# A minibinder for an Actinomycetota UspA domain-containing protein

Target sequence: MMNRIFVAVDDSSPALAAATFAIRLVLEQPAELHFVTINEPGRDSDIILRYVSSLAADAGVAASVEKCDGDHPFDALLVAAQLWKADLIIMGRSDMRRPGQPYVGSQTEHLLEFTHLPVLVVPDPEKSPQ

Starting binder: MEAYRELIAAVRESVRVQREAYERGGRPSPEKLSDYFEAVLDAAFRLAASMGVDEREFLRDFIDIYREMLEDLEEVLEESR

Predicted structure:
Amino acid sequence: MMNRIFVAVDDSSPALAAATFAIRLVLEQPAELHFVTINEPGRDSDIILRYVSSLAADAGVAASVEKCDGDHPFDALLVAAQLWKADLIIMGRSDMRRPGQPYVGSQTEHLLEFTHLPVLVVPDPEKSPQ
Amino acid sequence: MEAYRELIAAVRESVRVQREAYERGGRPSPEKLSDYFEAVLDAAFRLAASMGVDEREFLRDFIDIYREMLEDLEEVLEESR
Repeated sequence: MMNRIFVAVDDSSPALAAATFAIRLVLEQPAELHFVTINEPGRDSDIILRYVSSLAADAGVAASVEKCDGDHPFDALLVAAQLWKADLIIMGRSDMRRPGQPYVGSQTEHLLEFTHLPVLVVPDPEKSPQ
Repeated sequence: MEAYRELIAAVRESVRVQREAYERGGRPSPEKLSDYFEAVLDAAFRLAASMGVDEREFLRDFIDIYREMLEDLEEVLEESR
């Protein structure tokens, strides 16, 4: 039973797709929902979390939020998920073809190496699959 | 029903992400890849069951996904020779 759903978000389209998917899951299968963002220079974590919280609230879904700090953001994300006792991690997909992009693509790879939790990567709705 | 289709799409995307990481040379160990696929399949099964999805439909999607995961594991093993 998936009771505690942990969603990593940023201000990108793929993260928004992940948040939307998680909200729909909770509507089908009641669960606790937790949105987490990593503090990064040049990004407003409060705006990101307020926006995804408003999406959940508009759908009638309760959600908690958290900001992660640290020199090793993927470690911080893993620790946050473990401390919150997540059953499932959901995240969006970064554009894997952009060199040097540090979010989702490189973070997903590192997360998969160091966690026993299931991690679902939500497809970018703006990218055409086959 | 929409959530179920999105779930299946997310499972397939998660498999695809691992294959793309492998092609870039950043693959996890075979043990970690196997653990990841098992965790994802278990999560997908539990979520589908909670949604009341018909077992035959889920099994059909599950078999297709499982084949993709097995192909990825085979490629990882071949490259580690």

All structures and binding effects here were computed rather than measured, and could be mistaken.

## The loop and second helix

According to the structural model, Pro28→Leu/Met51→Ile increased binding. The binder's loop proline had made no lasting contact, whereas leucine reached target Glu109 and Leu112, plausibly burying more nonpolar surface. Ile51 lay against target Glu28, as methionine had. This mutant became the baseline.

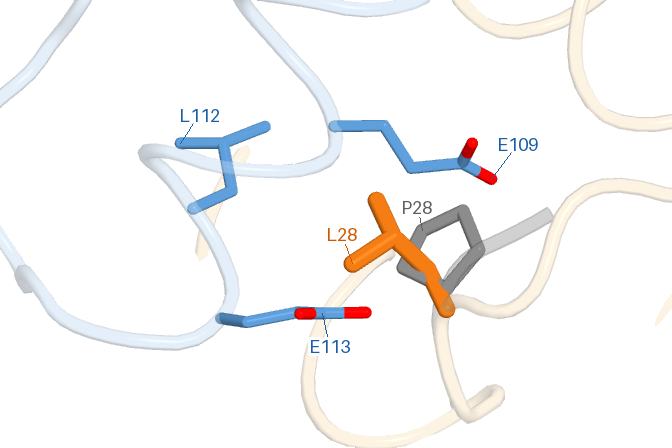
Pro28→Leu beside target Glu109, Leu112 and Glu113, with the old side chain gray, the new orange and target residues blue. In every panel, a dashed line is a polar contact in that particular model; the text follows the consensus of the predictions, so the two can differ.

Glu20→Asp/Ala43→Lys/Ser50→Arg rendered the binder less sticky in the prediction. Asp20 retained the salt bridge to target Arg93, Lys43 added one to target Asp87, and Arg50 hydrogen-bonded to the target's Met1 backbone. Binder Leu47, however, left target Met2. The new polar contacts may not have repaid the cost of crowding long, charged side chains into a partly hydrophobic patch.

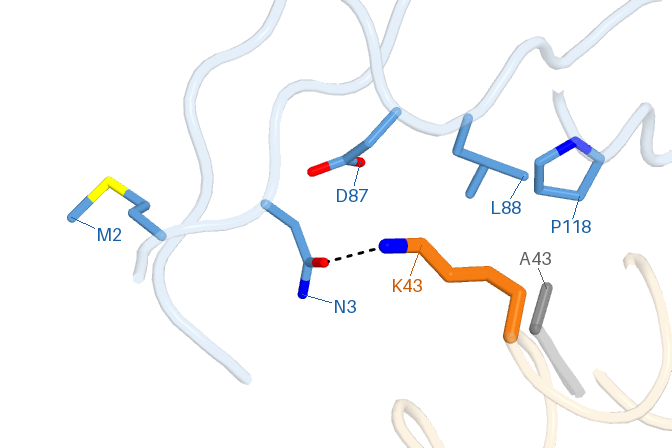
Ala43→Lys with target Met2, Asn3, Asp87, Leu88 and Pro118.

## The first helix and the strand around Val121

Given Glu13→Asp/Arg24→His, the binder was expected to bind far worse. Aspartate, one methylene shorter, still paired with target Arg93 but no longer reached Val121, suggesting that length mattered alongside charge. His24 found target Pro102 and Tyr103, where arginine had had no steady partner.

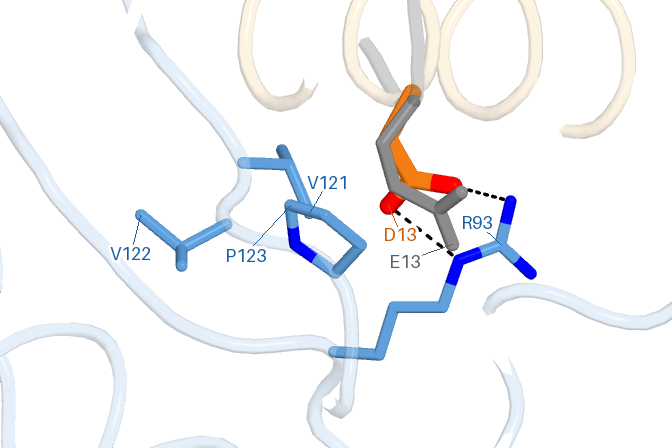
Glu13→Asp with target Arg93, Val121, Val122 and Pro123.

The computed effect of Leu7→Lys/Arg24→Ile/Tyr36→Ala was strongly unfavorable, and no reliable binding arrangement emerged. Binder Leu7 had rested on target Phe21, and Tyr36 on target Leu112 and Val119. Putting a charge at the first site and stripping bulk from the second could each have disrupted hydrophobic packing.

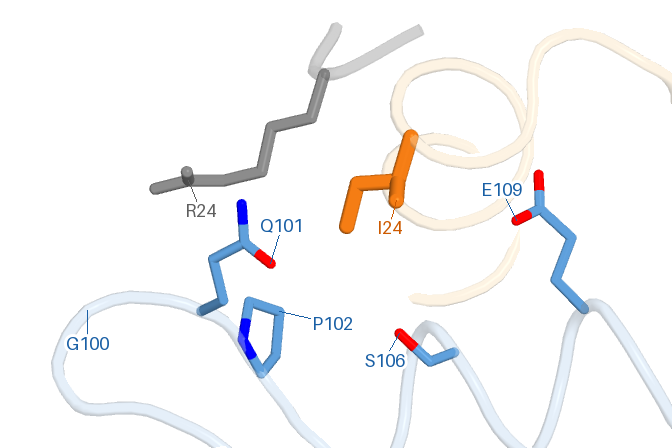
Arg24→Ile, laid onto the earlier design's pose, with target Gly100, Gln101, Pro102, Ser106 and Glu109.

## The surface from Leu112 to His116

The Pro30→Val/Asp35→Glu/Tyr36→Met mutant was predicted to be better able to bind, and became the baseline. Met36 gave up tyrosine's hydrogen bond to the target's Val119 backbone but stayed against Leu112. Glu35 reached target His116, which the shorter aspartate had not steadily done, and binder Lys32 gained a hydrogen bond to the target's Thr115 backbone. Position 30 remained without a partner. The new bonds may have helped, though no replacement was tested alone.

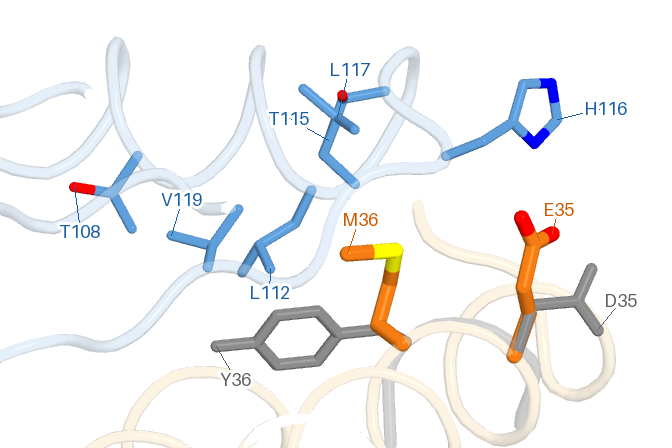
Tyr36→Met/Asp35→Glu with target Thr108, Leu112, Thr115, His116, Leu117 and Val119.

In the model, Ala9→Leu/Arg24→Met/Lys32→His decreased binding. Leu9 and Met24 merely grazed the target. Histidine lost lysine's contacts with target Glu113 and Thr115, and binder Glu35 let go of target His116. This polar edge seemed to suit a long, flexible hydrogen-bond donor.

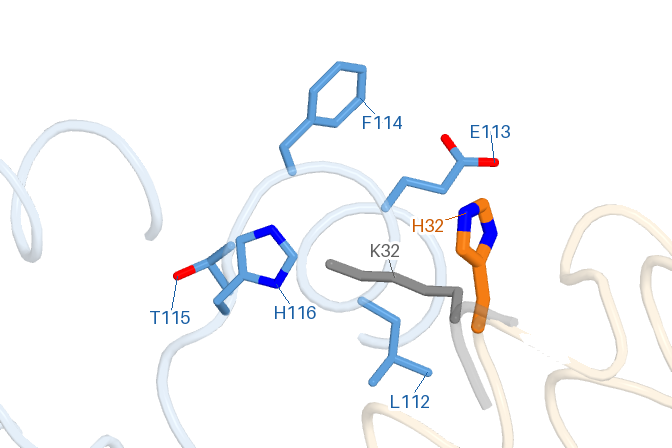
Lys32→His with target Leu112, Glu113, Phe114, Thr115 and His116.

## Around Arg93 and Pro123

Glu2→Tyr/Glu6→Ile/Glu13→Pro made the modelled binder far less sticky, leaving no trustworthy pose. Binder Glu2 and Glu6 had formed salt bridges with target Arg24, and Glu13 with target Arg93. All those charges disappeared, and a mid-helix proline probably distorted the backbone too.

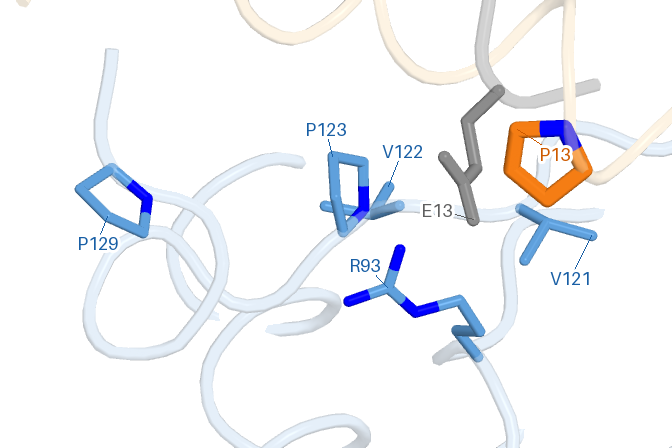
Glu13→Pro with target Arg93, Val121, Val122, Pro123 and Pro129.

With Val11→Ile/Glu13→Asp/Arg27→Asn, the binder was likely to bind much worse. Asp13 kept only target Pro123, losing Arg93 and Val121, while neutral Asn27 could not sustain arginine's salt bridge to target Glu113. Ile11, like valine, only brushed target Leu120. The lost ion pairs offered a plausible explanation.

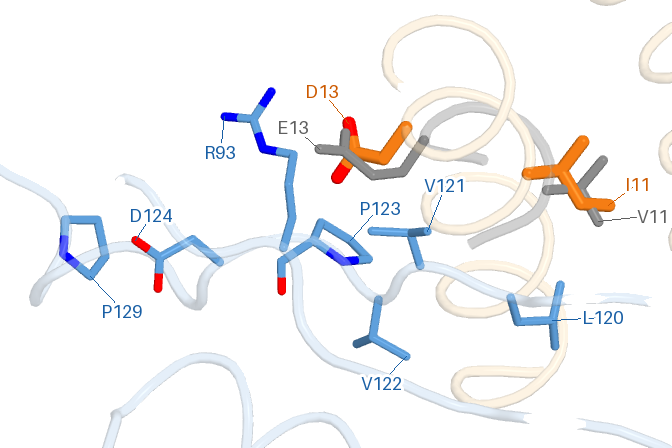
Glu13→Asp/Val11→Ile with target Arg93, Leu120, Val121, Val122, Pro123, Asp124 and Pro129.

The predicted effect of Glu13→Ala/Arg27→Tyr was unfavorable. The same two salt bridges vanished: alanine touched only target Pro123, and tyrosine skimmed target Glu109 and Glu113. Binder Arg24 also came near target Arg93, a potentially repulsive pairing. The contacts did not explain why this loss was milder than the preceding one.

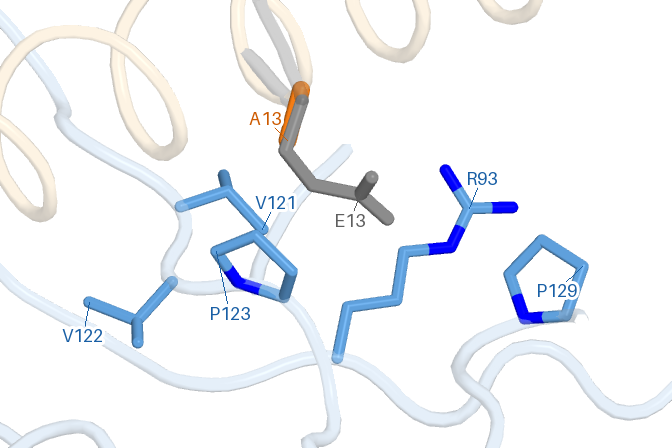
Glu13→Ala with target Arg93, Val121, Val122, Pro123 and Pro129.

The Glu13→Asp/Gln18→Val mutant was computed to be far less able to bind. Val18 preserved glutamine's packing against target Leu112, although binder Leu28 lost that contact. Asp13 held target Arg93 but again missed Val121. Three large losses now shared this aspartate, implicating its short reach, though it always came with other replacements.

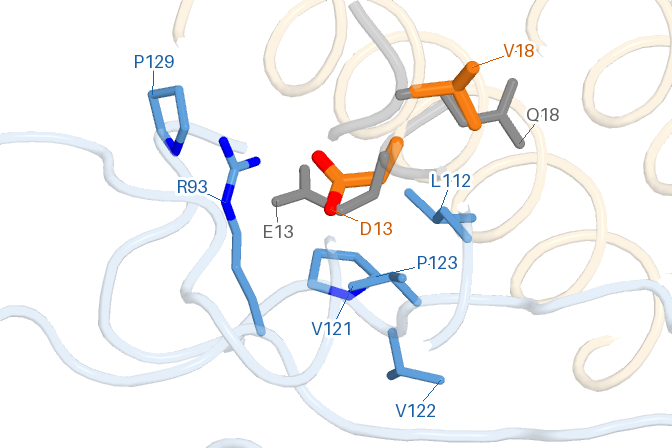
Glu13→Asp/Gln18→Val with target Arg93, Leu112, Val121, Val122, Pro123 and Pro129.

## The Phe21 patch and the central strand

According to the model, Ala3→Leu/Ala39→Leu/Ser50→Gly increased binding. Where alanine had touched only target Glu28, Leu3 also covered Phe21, Arg24 and Leu25. Leu39 extended its contact from target Pro118 to His116 and Leu117, while Gly50 largely withdrew from target Gln29. Binder Ser14 gained a hydrogen bond to the target's Val119 backbone and packing against Val121. Fuller nonpolar coverage probably outweighed contacts lost by binder Leu28 and Lys32, and this mutant became the baseline.

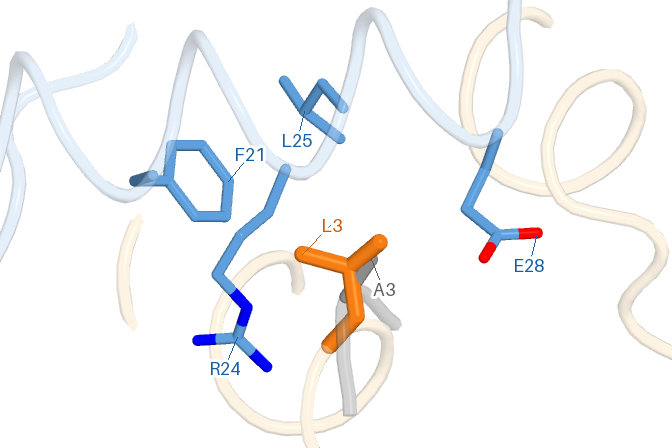
Ala3→Leu with target Phe21, Arg24, Leu25 and Glu28.

Val17→Trp/Arg27→His/Lys32→Asn left the binder less sticky in the calculation. Tryptophan traded valine's contacts with target Arg93 and Leu112 for Phe74, Val104 and Val119. Its bulk may have displaced binder Ser14, which lost its hydrogen bond. His27 and Asn32 also surrendered, respectively, a salt bridge and a backbone hydrogen bond to target Glu113.

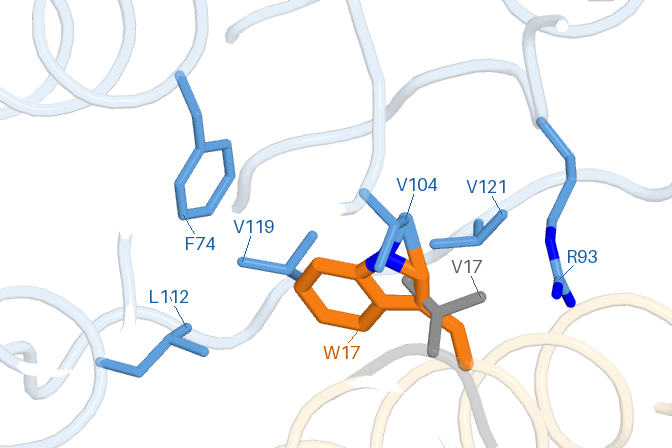
Val17→Trp with target Phe74, Arg93, Val104, Leu112, Val119 and Val121.

A binder carrying Ser14→Thr/Ala21→Ile was expected to bind worse. Threonine hydrogen-bonded to the target backbone at Val121 instead of Val119 and no longer packed against Leu120. Ile21 made fuller contact with target Glu109 and Leu112, but binder Val17, Gln18 and Tyr22 each lost a contact. Either branched side chain might have hindered a close fit.

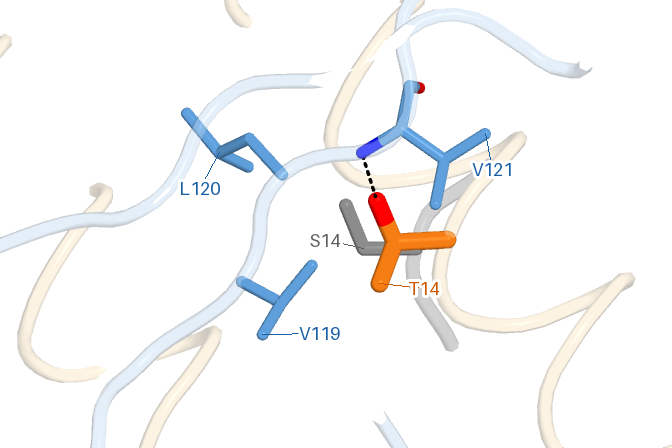
Ser14→Thr with target Val119, Leu120 and Val121.

The modelled effect of Leu3→Ile/Val11→Ile was strongly unfavorable. Ile3 kept most of leucine's partners but lost target Glu28, and Ile11 still scarcely met target Leu120. Farther along, binder Ala10 left target Leu120, and binder Ser14 and Val17 left target Val121. Either replacement might have shifted the helix, though such modest changes did not fully explain so large a loss.

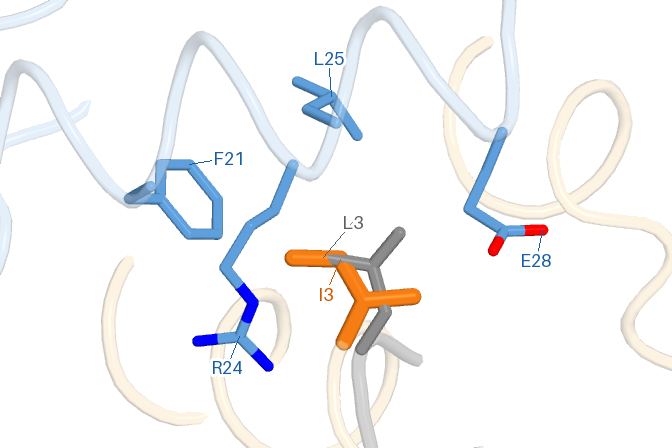
Leu3→Ile with target Phe21, Arg24, Leu25 and Glu28.

## The strand and the target's amino terminus

The Ser14→Thr/Arg46→Glu/Ile63→Arg mutant was predicted to be less able to bind. Thr14 again moved its hydrogen bond to target Val121, this time losing its packing against both Leu120 and Val121. Glu46 hydrogen-bonded to the backbone of target Met1 and Met2, where arginine had simply lain against Met2. Neither residue at position 63 engaged the target.

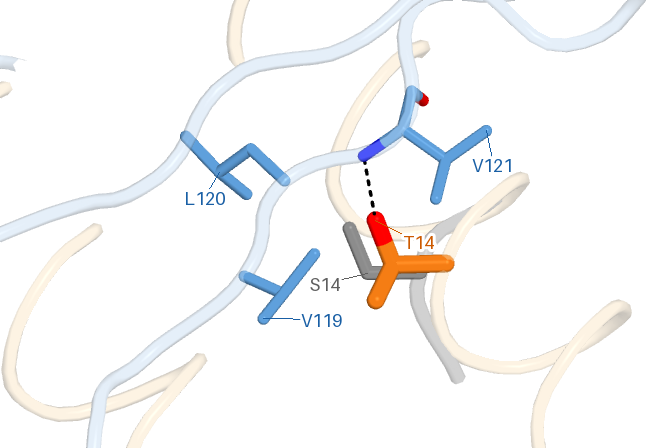
Ser14→Thr with target Val119, Leu120 and Val121.

In the model, Arg46→Glu/Asp64→Glu left binding essentially unaffected, and the baseline stayed. Glu46 made the same backbone hydrogen bonds, perhaps offset by packing lost at binder Leu3, Leu47 and Ile51, while position 64 made no steady contact. Glu46 thus seemed tolerable, pointing to Thr14 or Arg63 in the preceding loss.

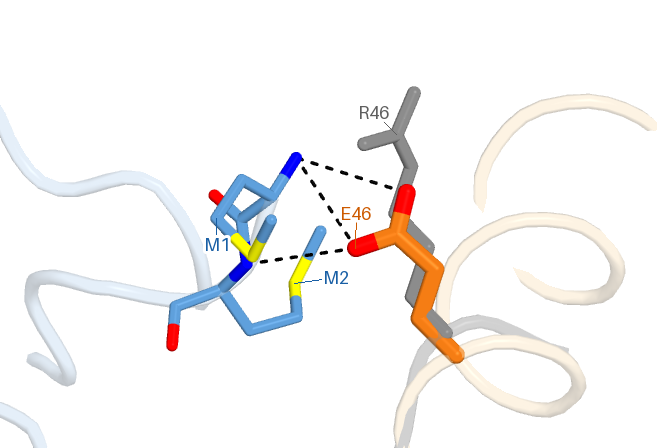
Arg46→Glu with target Met1 and Met2.

## The whole interface

The best design carried Ala3→Leu/Pro28→Leu/Pro30→Val/Asp35→Glu/Tyr36→Met/Ala39→Leu/Ser50→Gly/Met51→Ile. It was predicted to bind far better than the starting binder, through a confidently modelled interface.

Final binder: MELYRELIAAVRESVRVQREAYERGGRLSVEKLSEMFELVLDAAFRLAAGIGVDEREFLRDFIDIYREMLEDLEEVLEESR

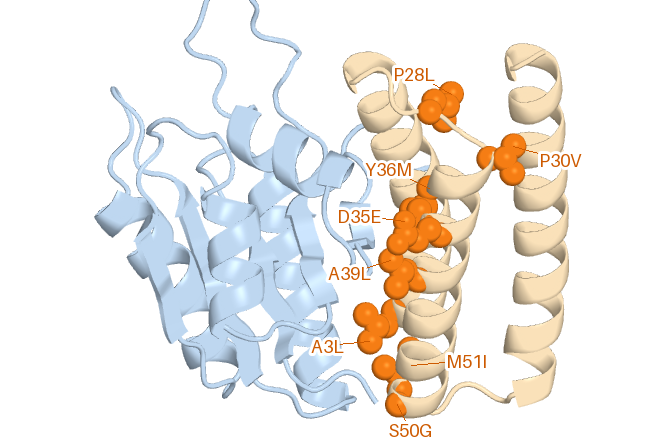
The final complex, with the target pale blue, the binder pale orange and side chains differing from the start as orange spheres.

The predictions favored nonpolar coverage from binder Leu3 and Leu7 around target Phe21, Leu39 over target His116 to Pro118, and Leu47 against target Met2, Leu25 and Leu88. Along the target's Val119 to Val121 strand, they favored compact binder residues: Ala10, a hydrogen-bonding Ser14 and Val17.

Around that center, they favored long polar side chains on the binder: Glu6 for target Arg24, Glu13 and Glu20 for target Arg93, Arg27 and Lys32 for target Glu113, and Glu35 for target His116. Glu13 appeared especially sensitive, probably because it supplied both a charge and the reach to target Val121.

Since replacements always came in groups, the warnings remained inferences. The predictions argued against shortening or neutralizing binder Glu13, removing the positive charges at 27 and 32, enlarging positions 11, 14 or 17, and putting charge at 7 or 43 amid hydrophobic contacts.